Editing a minibinder against a HicB-like antitoxin

The target is a Bacillota protein containing the HicB-like antitoxin domain of a toxin-antitoxin system.

Target sequence: MKKLLYPACFYPCEEQEGYTVVVPDLPGCVTQGKSLIDAIGMAVDAASGWVLDEMEDGKPIPPASKIEDVQADERPGGFVKLIELDADALRPAE

Starting minibinder sequence: PPPSDEDLSPEERERMLRKLERIMLRAIGNGRVGDFPEMLRAARVGPEIMIRMVRAFLEYLEENGIPLPPETRAALDRILEENQ

Structure prediction before any mutation:
């Protein structure tokens, strides 16, 4: 099965521990985790659900940007990591 | 460049609202009601969509009897003030 990898921008939360995560190639795909590991898991779940919603609507899946083309500069302390979507969550409906 | 509500067709706007609604419902279902204001700001949507999402969130919590933490209400009130 092909892997789906997207760059995700992580920003330290303003009022609490953890990170807010934005997936710029998937408009409106945002989430938050209470630690880096939690935020990565939350981002994988949110992005997988985002993509599944599009597939159910018969829409094309946005191509992933190259990681070097993505800048996490919306707020101080941002950084970019690749996330791999959960292949089980993307299983097509019969 | 950041997207703007004014550049979205009516169809594109409805699709964005539906995506944000699904994100809202996941946050509520995962017990992350307090995270919604910061997540909404991170979505980088325009003022109209911001206001509509805050109202939809508050209406959903009220209709379903879900408690709204005071700090979360304050954050949502700030979003409304900033986008009017």
């Amino acid at each position: 099965m092909k892997k789906l990898l997207y760059p995700a921008c992580f920003y330290p939360c303003e009022e609490q521990e953890g990170y807010t995560v934005v997936v710029p190639d998937l408009p409106g795909c945002v989430t938050q985790g209470k630690s880096l590991i939690d935020a990565i898991g939350m981002a994988v779940d949110a992005a997988s659900g985002w993509v599944l919603d599009e597939m159910e609507d018969g829409k094309p899946i946005p191509p992933a940007s190259k990681i070097e083309d993505v800048q996490a500069d919306e707020r101080p302390g941002g950084f970019v990591k690749l996330i791999e979507l959960d292949a089980d969550a993307l299983r097509p409906a019969e | 460049p950041p997207p703007s509500d004014e550049d979205l067709s009516p169809e594109e706007r409805e699709r964005m609202l539906r995506k944000l609604e699904r994100i809202m419902l996941r946050a509520i279902g995962n017990g992350r009601v307090g995270d919604f204001p910061e997540m909404l700001r991170a979505a980088r949507v325009g003022p109209e969509i911001m206001i509509r999402m805050v109202r939809a969130f508050l209406e959903y919590l009220e209709e379903n009897g879900i408690p709204l933490p005071p700090e979360t209400r304050a954050a949502l009130d700030r979003i409304l003030e900033e986008n009017q």

All structures and outcomes here are computed rather than measured, and real binding may differ.

Does E38D improve binding over the starting design, our first incumbent? No, predicted binding is on a par, and E38 stays. This glutamate in the binder's second helix forms a hydrogen bond with target T20 and a salt bridge with target R75. The shorter aspartate keeps only the salt bridge, which suggests that the hydrogen bond adds little here.

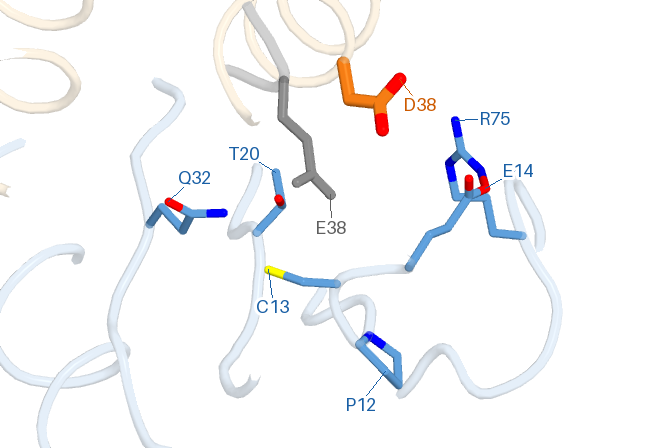
E38D near target T20 and R75, with the old side chain in gray, the new one in orange and target residues in blue. Each close-up shows one of several predicted models, with close polar atoms joined by dashes; the text goes by what most predictions agree on, which may be fewer bonds.

Does the R32M design gain or lose affinity compared with the incumbent? It gains predicted affinity, and R32M is carried forward. The arginine, in a binder loop, pairs with target D38 and touches M42. Methionine instead lies against target Q16, Q32, G33 and K34, while binder N30 gains a hydrogen bond to target D38 and the backbone of binder D35 gains one to target Q32. A flexible, uncharged side chain may fit this patch better while leaving the target aspartate free for another partner.

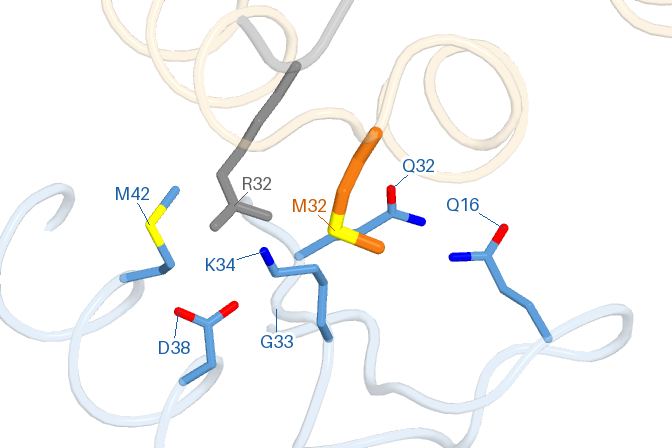
R32M beside target Q16, Q32, G33, K34, D38 and M42.

Could K19R give the binder a tighter hold? No, the modelled hold is looser, so K19 stays. From the first helix, lysine rests against target W50 and E54 and forms salt bridges with D53 and E54. Arginine keeps the bridges and the W50 contact but no longer nestles against E54. Since the charge is unchanged, side-chain shape probably matters too.

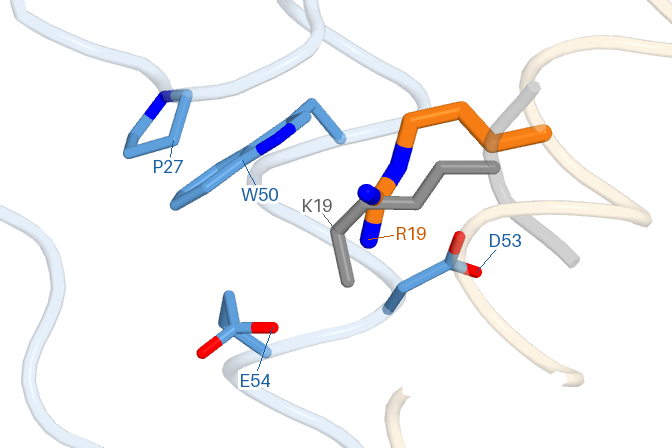
K19R beside target W50, D53 and E54.

Is the I23A design better, worse or tied? Better, by prediction, and it becomes the incumbent. Both isoleucine and alanine at this first-helix position touch target V30. With alanine, binder L20 also reaches target G28, and binder R26 reaches target M42 and A46. The smaller side chain plausibly lets the helix settle closer.

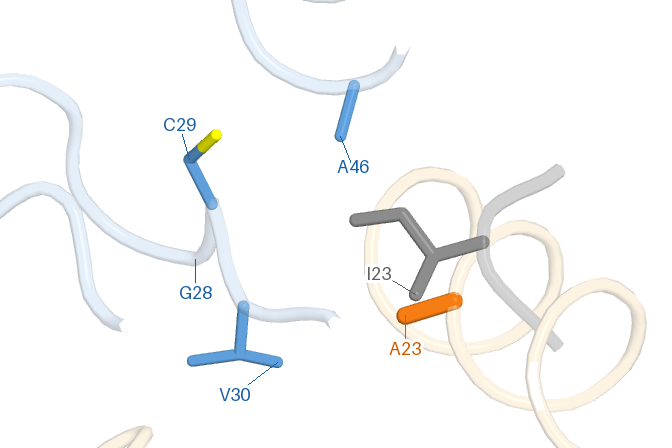
I23A beside target G28, V30 and A46.

Does D35L/M39V improve binding over the incumbent? Yes, predicted binding improves, and both second-helix edits are kept. Leucine gives up the aspartate's hydrogen bonds to target E15, Q16 and Q32 and lies against C13, Q16 and Q32. Valine retains the methionine's contacts with target strand residues V30, T31 and Q32, though not T20. Binder R26 and A27 also gain contacts with target Q32. A snugger nonpolar fit may explain the gain, but neither edit can be credited alone.

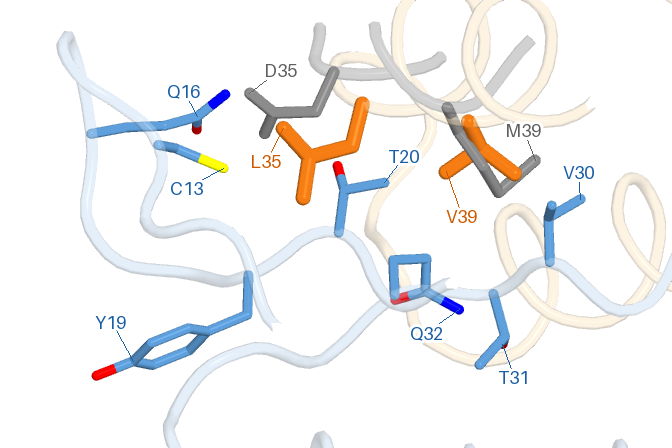
D35L/M39V beside target C13, Q16, T20, V30, T31 and Q32.

Does M16E/A74E gain or lose affinity? It loses a great deal of predicted affinity and is dropped. Binder M16, in the first helix, covers target loop residues P27 and G28, whereas glutamate finds no lasting contact, and the binder shifts on the target. Binder position 74, in the fourth helix, has no stable contact before or after. Replacing a nonpolar contact with a charge at 16 is the likelier cause, although the pair does not isolate it.

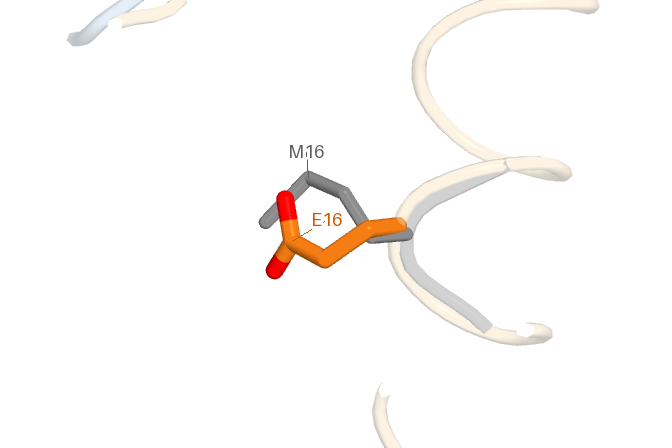
M16E, with the old binder laid onto the new pose and no target residue close enough to be drawn.

Could R15H/V39D tighten the hold? No, the expected hold is far looser, and the incumbent stands. Binder R15, in the first helix, forms salt bridges with target E54 and D57, while binder V39 sits against target V30, T31 and Q32. The edited binder cannot be placed reliably, so its contacts are unknown. Mostly neutral histidine could weaken the bridges, and aspartate could be costly to bury against the strand; either or both may be responsible.

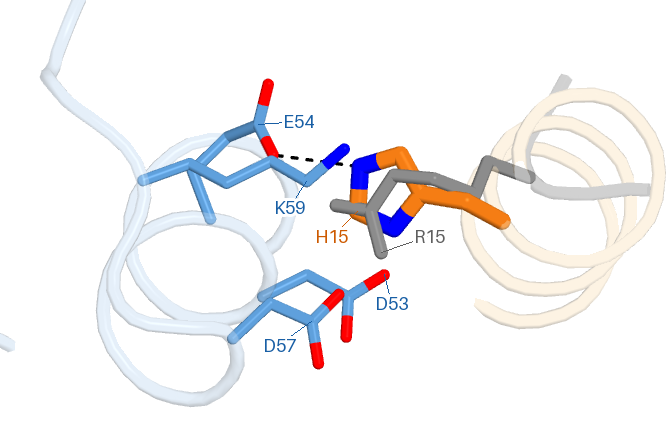
R15H beside target D53, E54, D57 and K59.

Which describes L35P: better, worse or a tie? Better in the prediction, so P35 joins the incumbent. Proline keeps the leucine's contacts with target C13 and Q16 and loses the one with Q32. Elsewhere, binder K19 meets target G28, binder M32 meets target G33, and binder E38 meets target C13. Proline often suits the beginning of a helix, and its rigidity may help position the second helix.

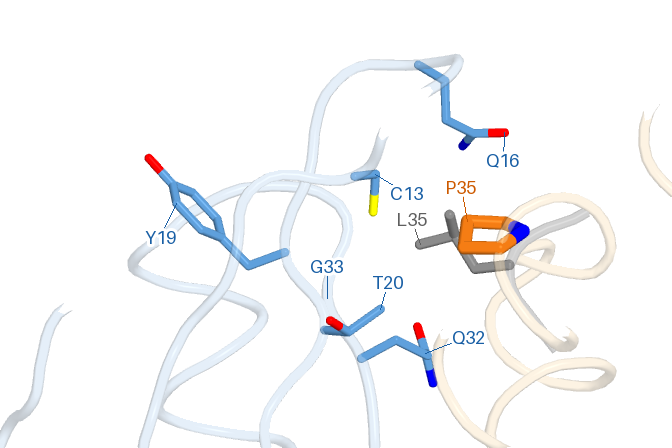
L35P beside target C13, Q16 and Q32.

Compared with the incumbent, does M16I improve binding? No, predicted binding declines, and M16 stays. Methionine lies against target P27 and G28, which isoleucine only grazes. New polar contacts from binder K19 to target W50 and D53 do not compensate. Being hydrophobic seems insufficient here, and the branched side chain may lack methionine's reach and flexibility.

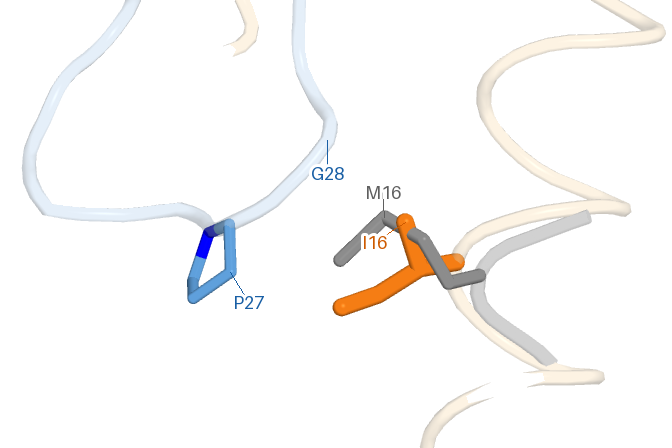
M16I beside target P27 and G28.

Is affinity gained or lost with K19S? Predicted affinity falls steeply, so K19 is retained. Lysine touches target G28 and W50 and pairs with E54. Serine stays against G28 and hydrogen-bonds to its backbone, but reaches neither of the others. Although binder R15 moves against target W50 and E54, it apparently cannot replace a long, positive side chain at 19.

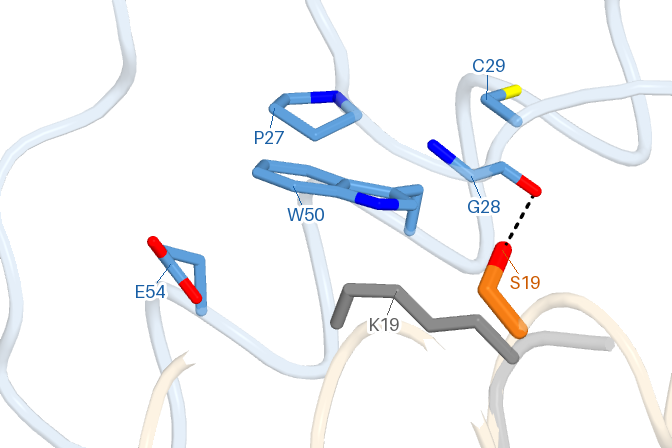
K19S beside target G28, W50 and E54.

Could N30Y give a tighter hold on the target? No, the computed hold is looser, and N30 stays. At the end of the first helix, asparagine hydrogen-bonds to target Q32 and D38 and touches M42. Tyrosine keeps the latter two partners and adds target K34, but loses Q32. Binder A27, V39 and A43 also lose contacts along that target strand, suggesting that the bulky ring disturbs the surrounding fit.

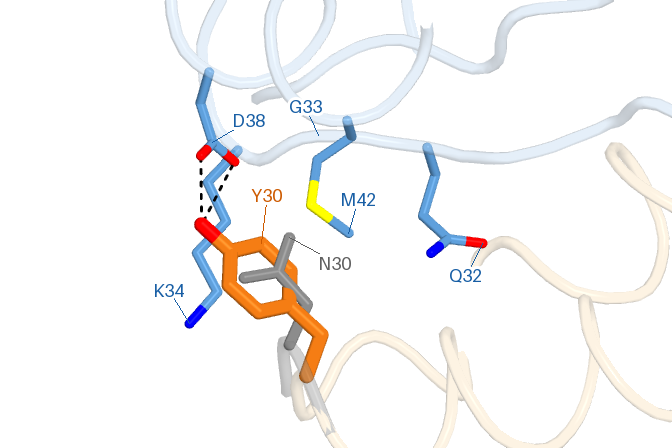
N30Y beside target Q32, K34, D38 and M42.

Does M16Y/N30Q come out better, worse or tied? Far worse, by prediction, and neither edit is kept. Tyrosine still meets target P27 and G28. Glutamine keeps target D38 and M42 but exchanges the hydrogen bond to Q32 for a backbone bond to K34. Binder R26 leaves its salt bridge with target D45 and bonds to V30 and T31 instead. These modest rearrangements do not clearly explain so large a drop, or show which edit causes it.

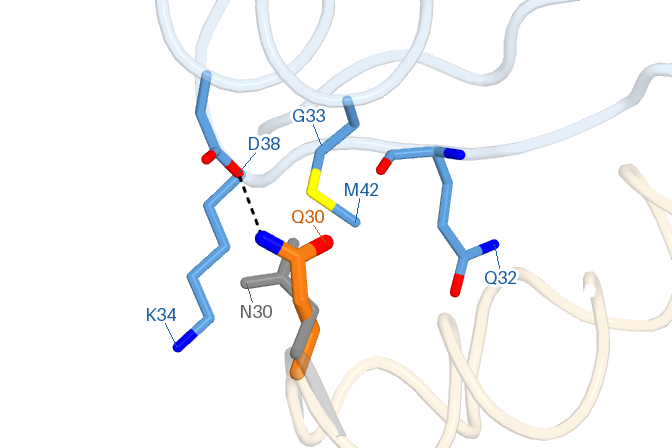
N30Q beside target Q32, K34, D38 and M42.

Does the R26Y design bind better than the incumbent? No, predicted binding declines sharply, and R26 stays. From the first helix, arginine stretches across target M42 and A46 and forms a salt bridge with D45. Of these, tyrosine retains only M42. This target helix appears to suit a side chain with both a long nonpolar stem and a positive tip.

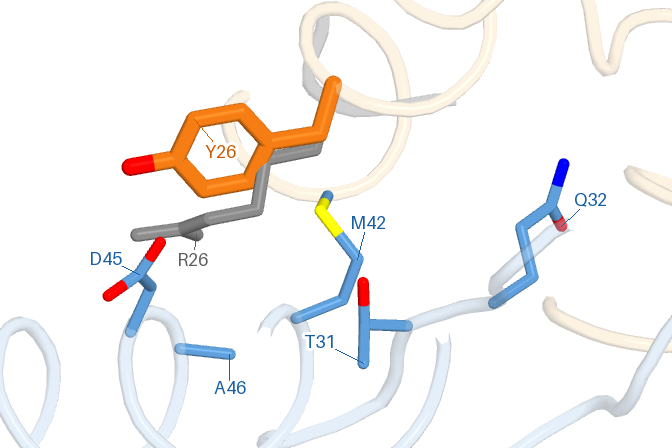
R26Y beside target M42, D45 and A46.

Does V39E gain or lose affinity? It is expected to lose affinity, so V39 remains. Glutamate touches the same target residues as valine, namely T20, V30, T31 and Q32, so its partners alone do not explain the loss. Shielding a charge from water against this uncharged surface is a likely cost. Binder R26 also loses its salt bridge with target D45.

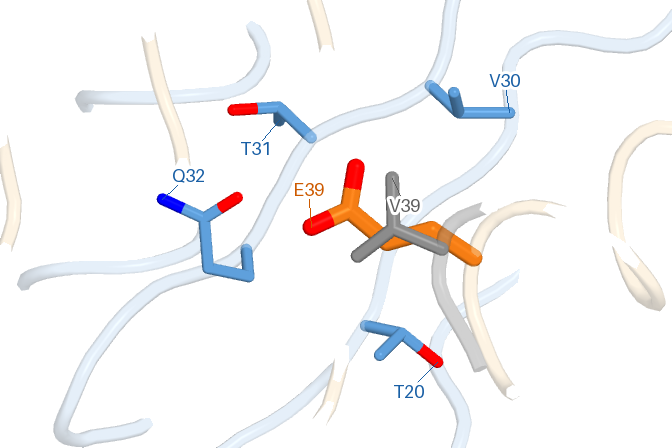
V39E beside target T20, V30, T31 and Q32.

Could M16Q strengthen the binder's hold? No, the modelled hold is looser, and the edit is dropped. Glutamine fails to maintain the methionine's contacts with target P27 and G28, and binder K19 also slips away from G28. Because the two side chains are similar in length, the difference points to a preference for a nonpolar surface against this loop.

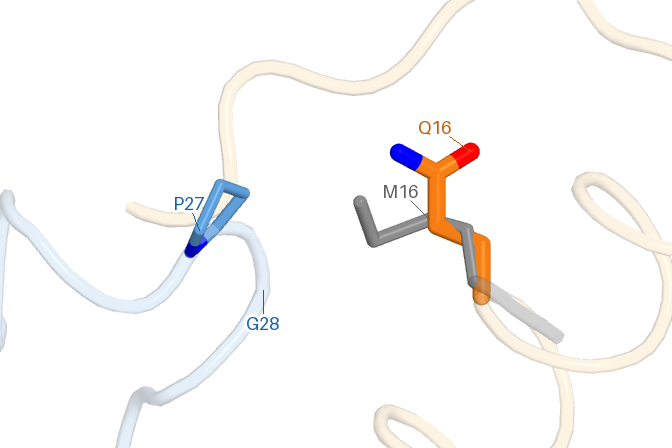
M16Q beside target P27 and G28.

Is M32R better, worse or a tie? Worse in the prediction, so M32 stays. Methionine lies along target Q32, G33 and K34. The restored arginine hydrogen-bonds to target Q32 and to the backbones of E17 and G33, but binder A27 and N30 both lose their contacts with Q32. The new bonds may not repay that disruption and the cost of stripping water from arginine.

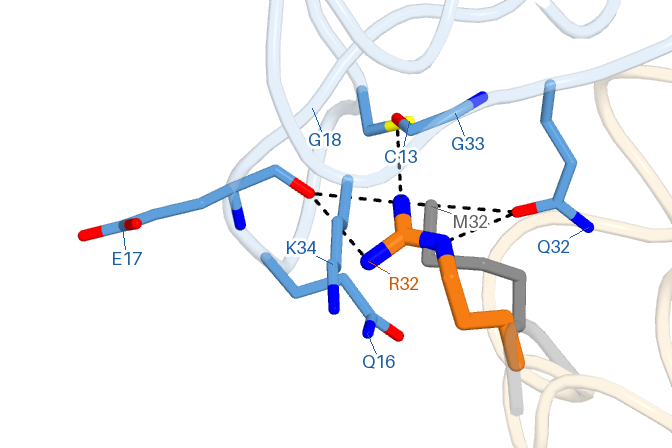
M32R beside target E17, Q32, G33 and K34.

Does E38R improve binding over the incumbent? No, predicted binding declines, and E38 stays. In the incumbent, this glutamate touches target C13 and E14 and hydrogen-bonds to the E14 backbone despite their like charges. Arginine forms salt bridges with target E14 and E15, but loses that bond and sits against the positive target R75. Repulsion there, along with the lost bond between binder N30 and target Q32, may outweigh the new bridges.

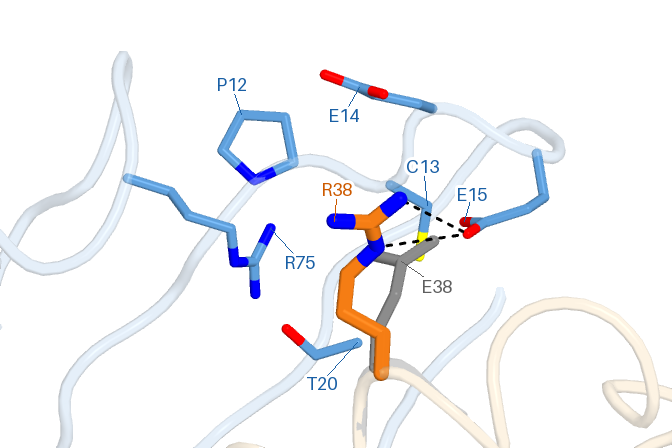
E38R beside target C13, E14, E15 and R75.

The best design overall carries I23A/R32M/D35P/M39V and is predicted to bind far better than the starting design.

Its sequence: PPPSDEDLSPEERERMLRKLERAMLRAIGNGMVGPFPEVLRAARVGPEIMIRMVRAFLEYLEENGIPLPPETRAALDRILEENQ

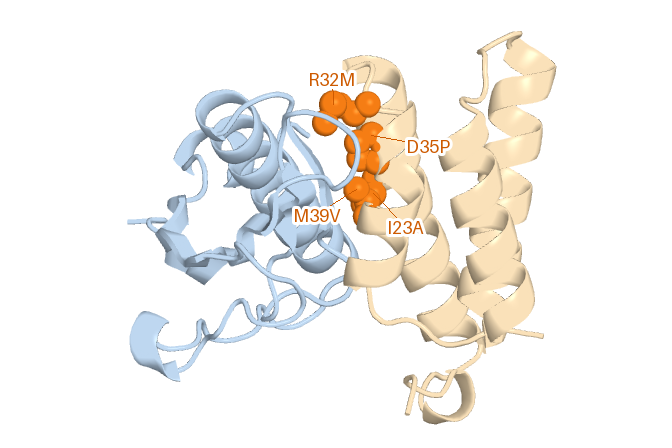
The whole final complex, with the target in pale blue, the binder in pale orange and the side chains that differ from the start as orange spheres.

The predictions favor a binder whose first helix presents long, positive side chains to the target's acidic helical surface. Binder R15 pairs with target E54 and D57, K19 with target E54, R22 with target D53, and R26 with target D45. The evidence is clearest at 19, where lysine beats arginine and serine, and at 26, where arginine beats tyrosine; both also cover nonpolar target residues. R15 is edited only within a pair, and R22 is untested.

Elsewhere, the predictions favor a close, mostly uncharged fit. That means flexible methionine at binder 16 against target P27 and G28, small alanine at 23 against target V30, compact asparagine at 30 linking target Q32 and D38, and methionine at 32 along target Q32 to K34. In the second helix, they favor proline at 35, an acidic residue at 38, and a nonpolar residue such as valine at 39.

The choices to avoid, by these predictions, are polar or beta-branched replacements at binder 16, extra bulk at 23 or 30, arginine at 32 or 38, and a negative charge at 39. New hydrogen bonds and salt bridges do not by themselves raise predicted affinity, so each needs weighing against the contacts it displaces.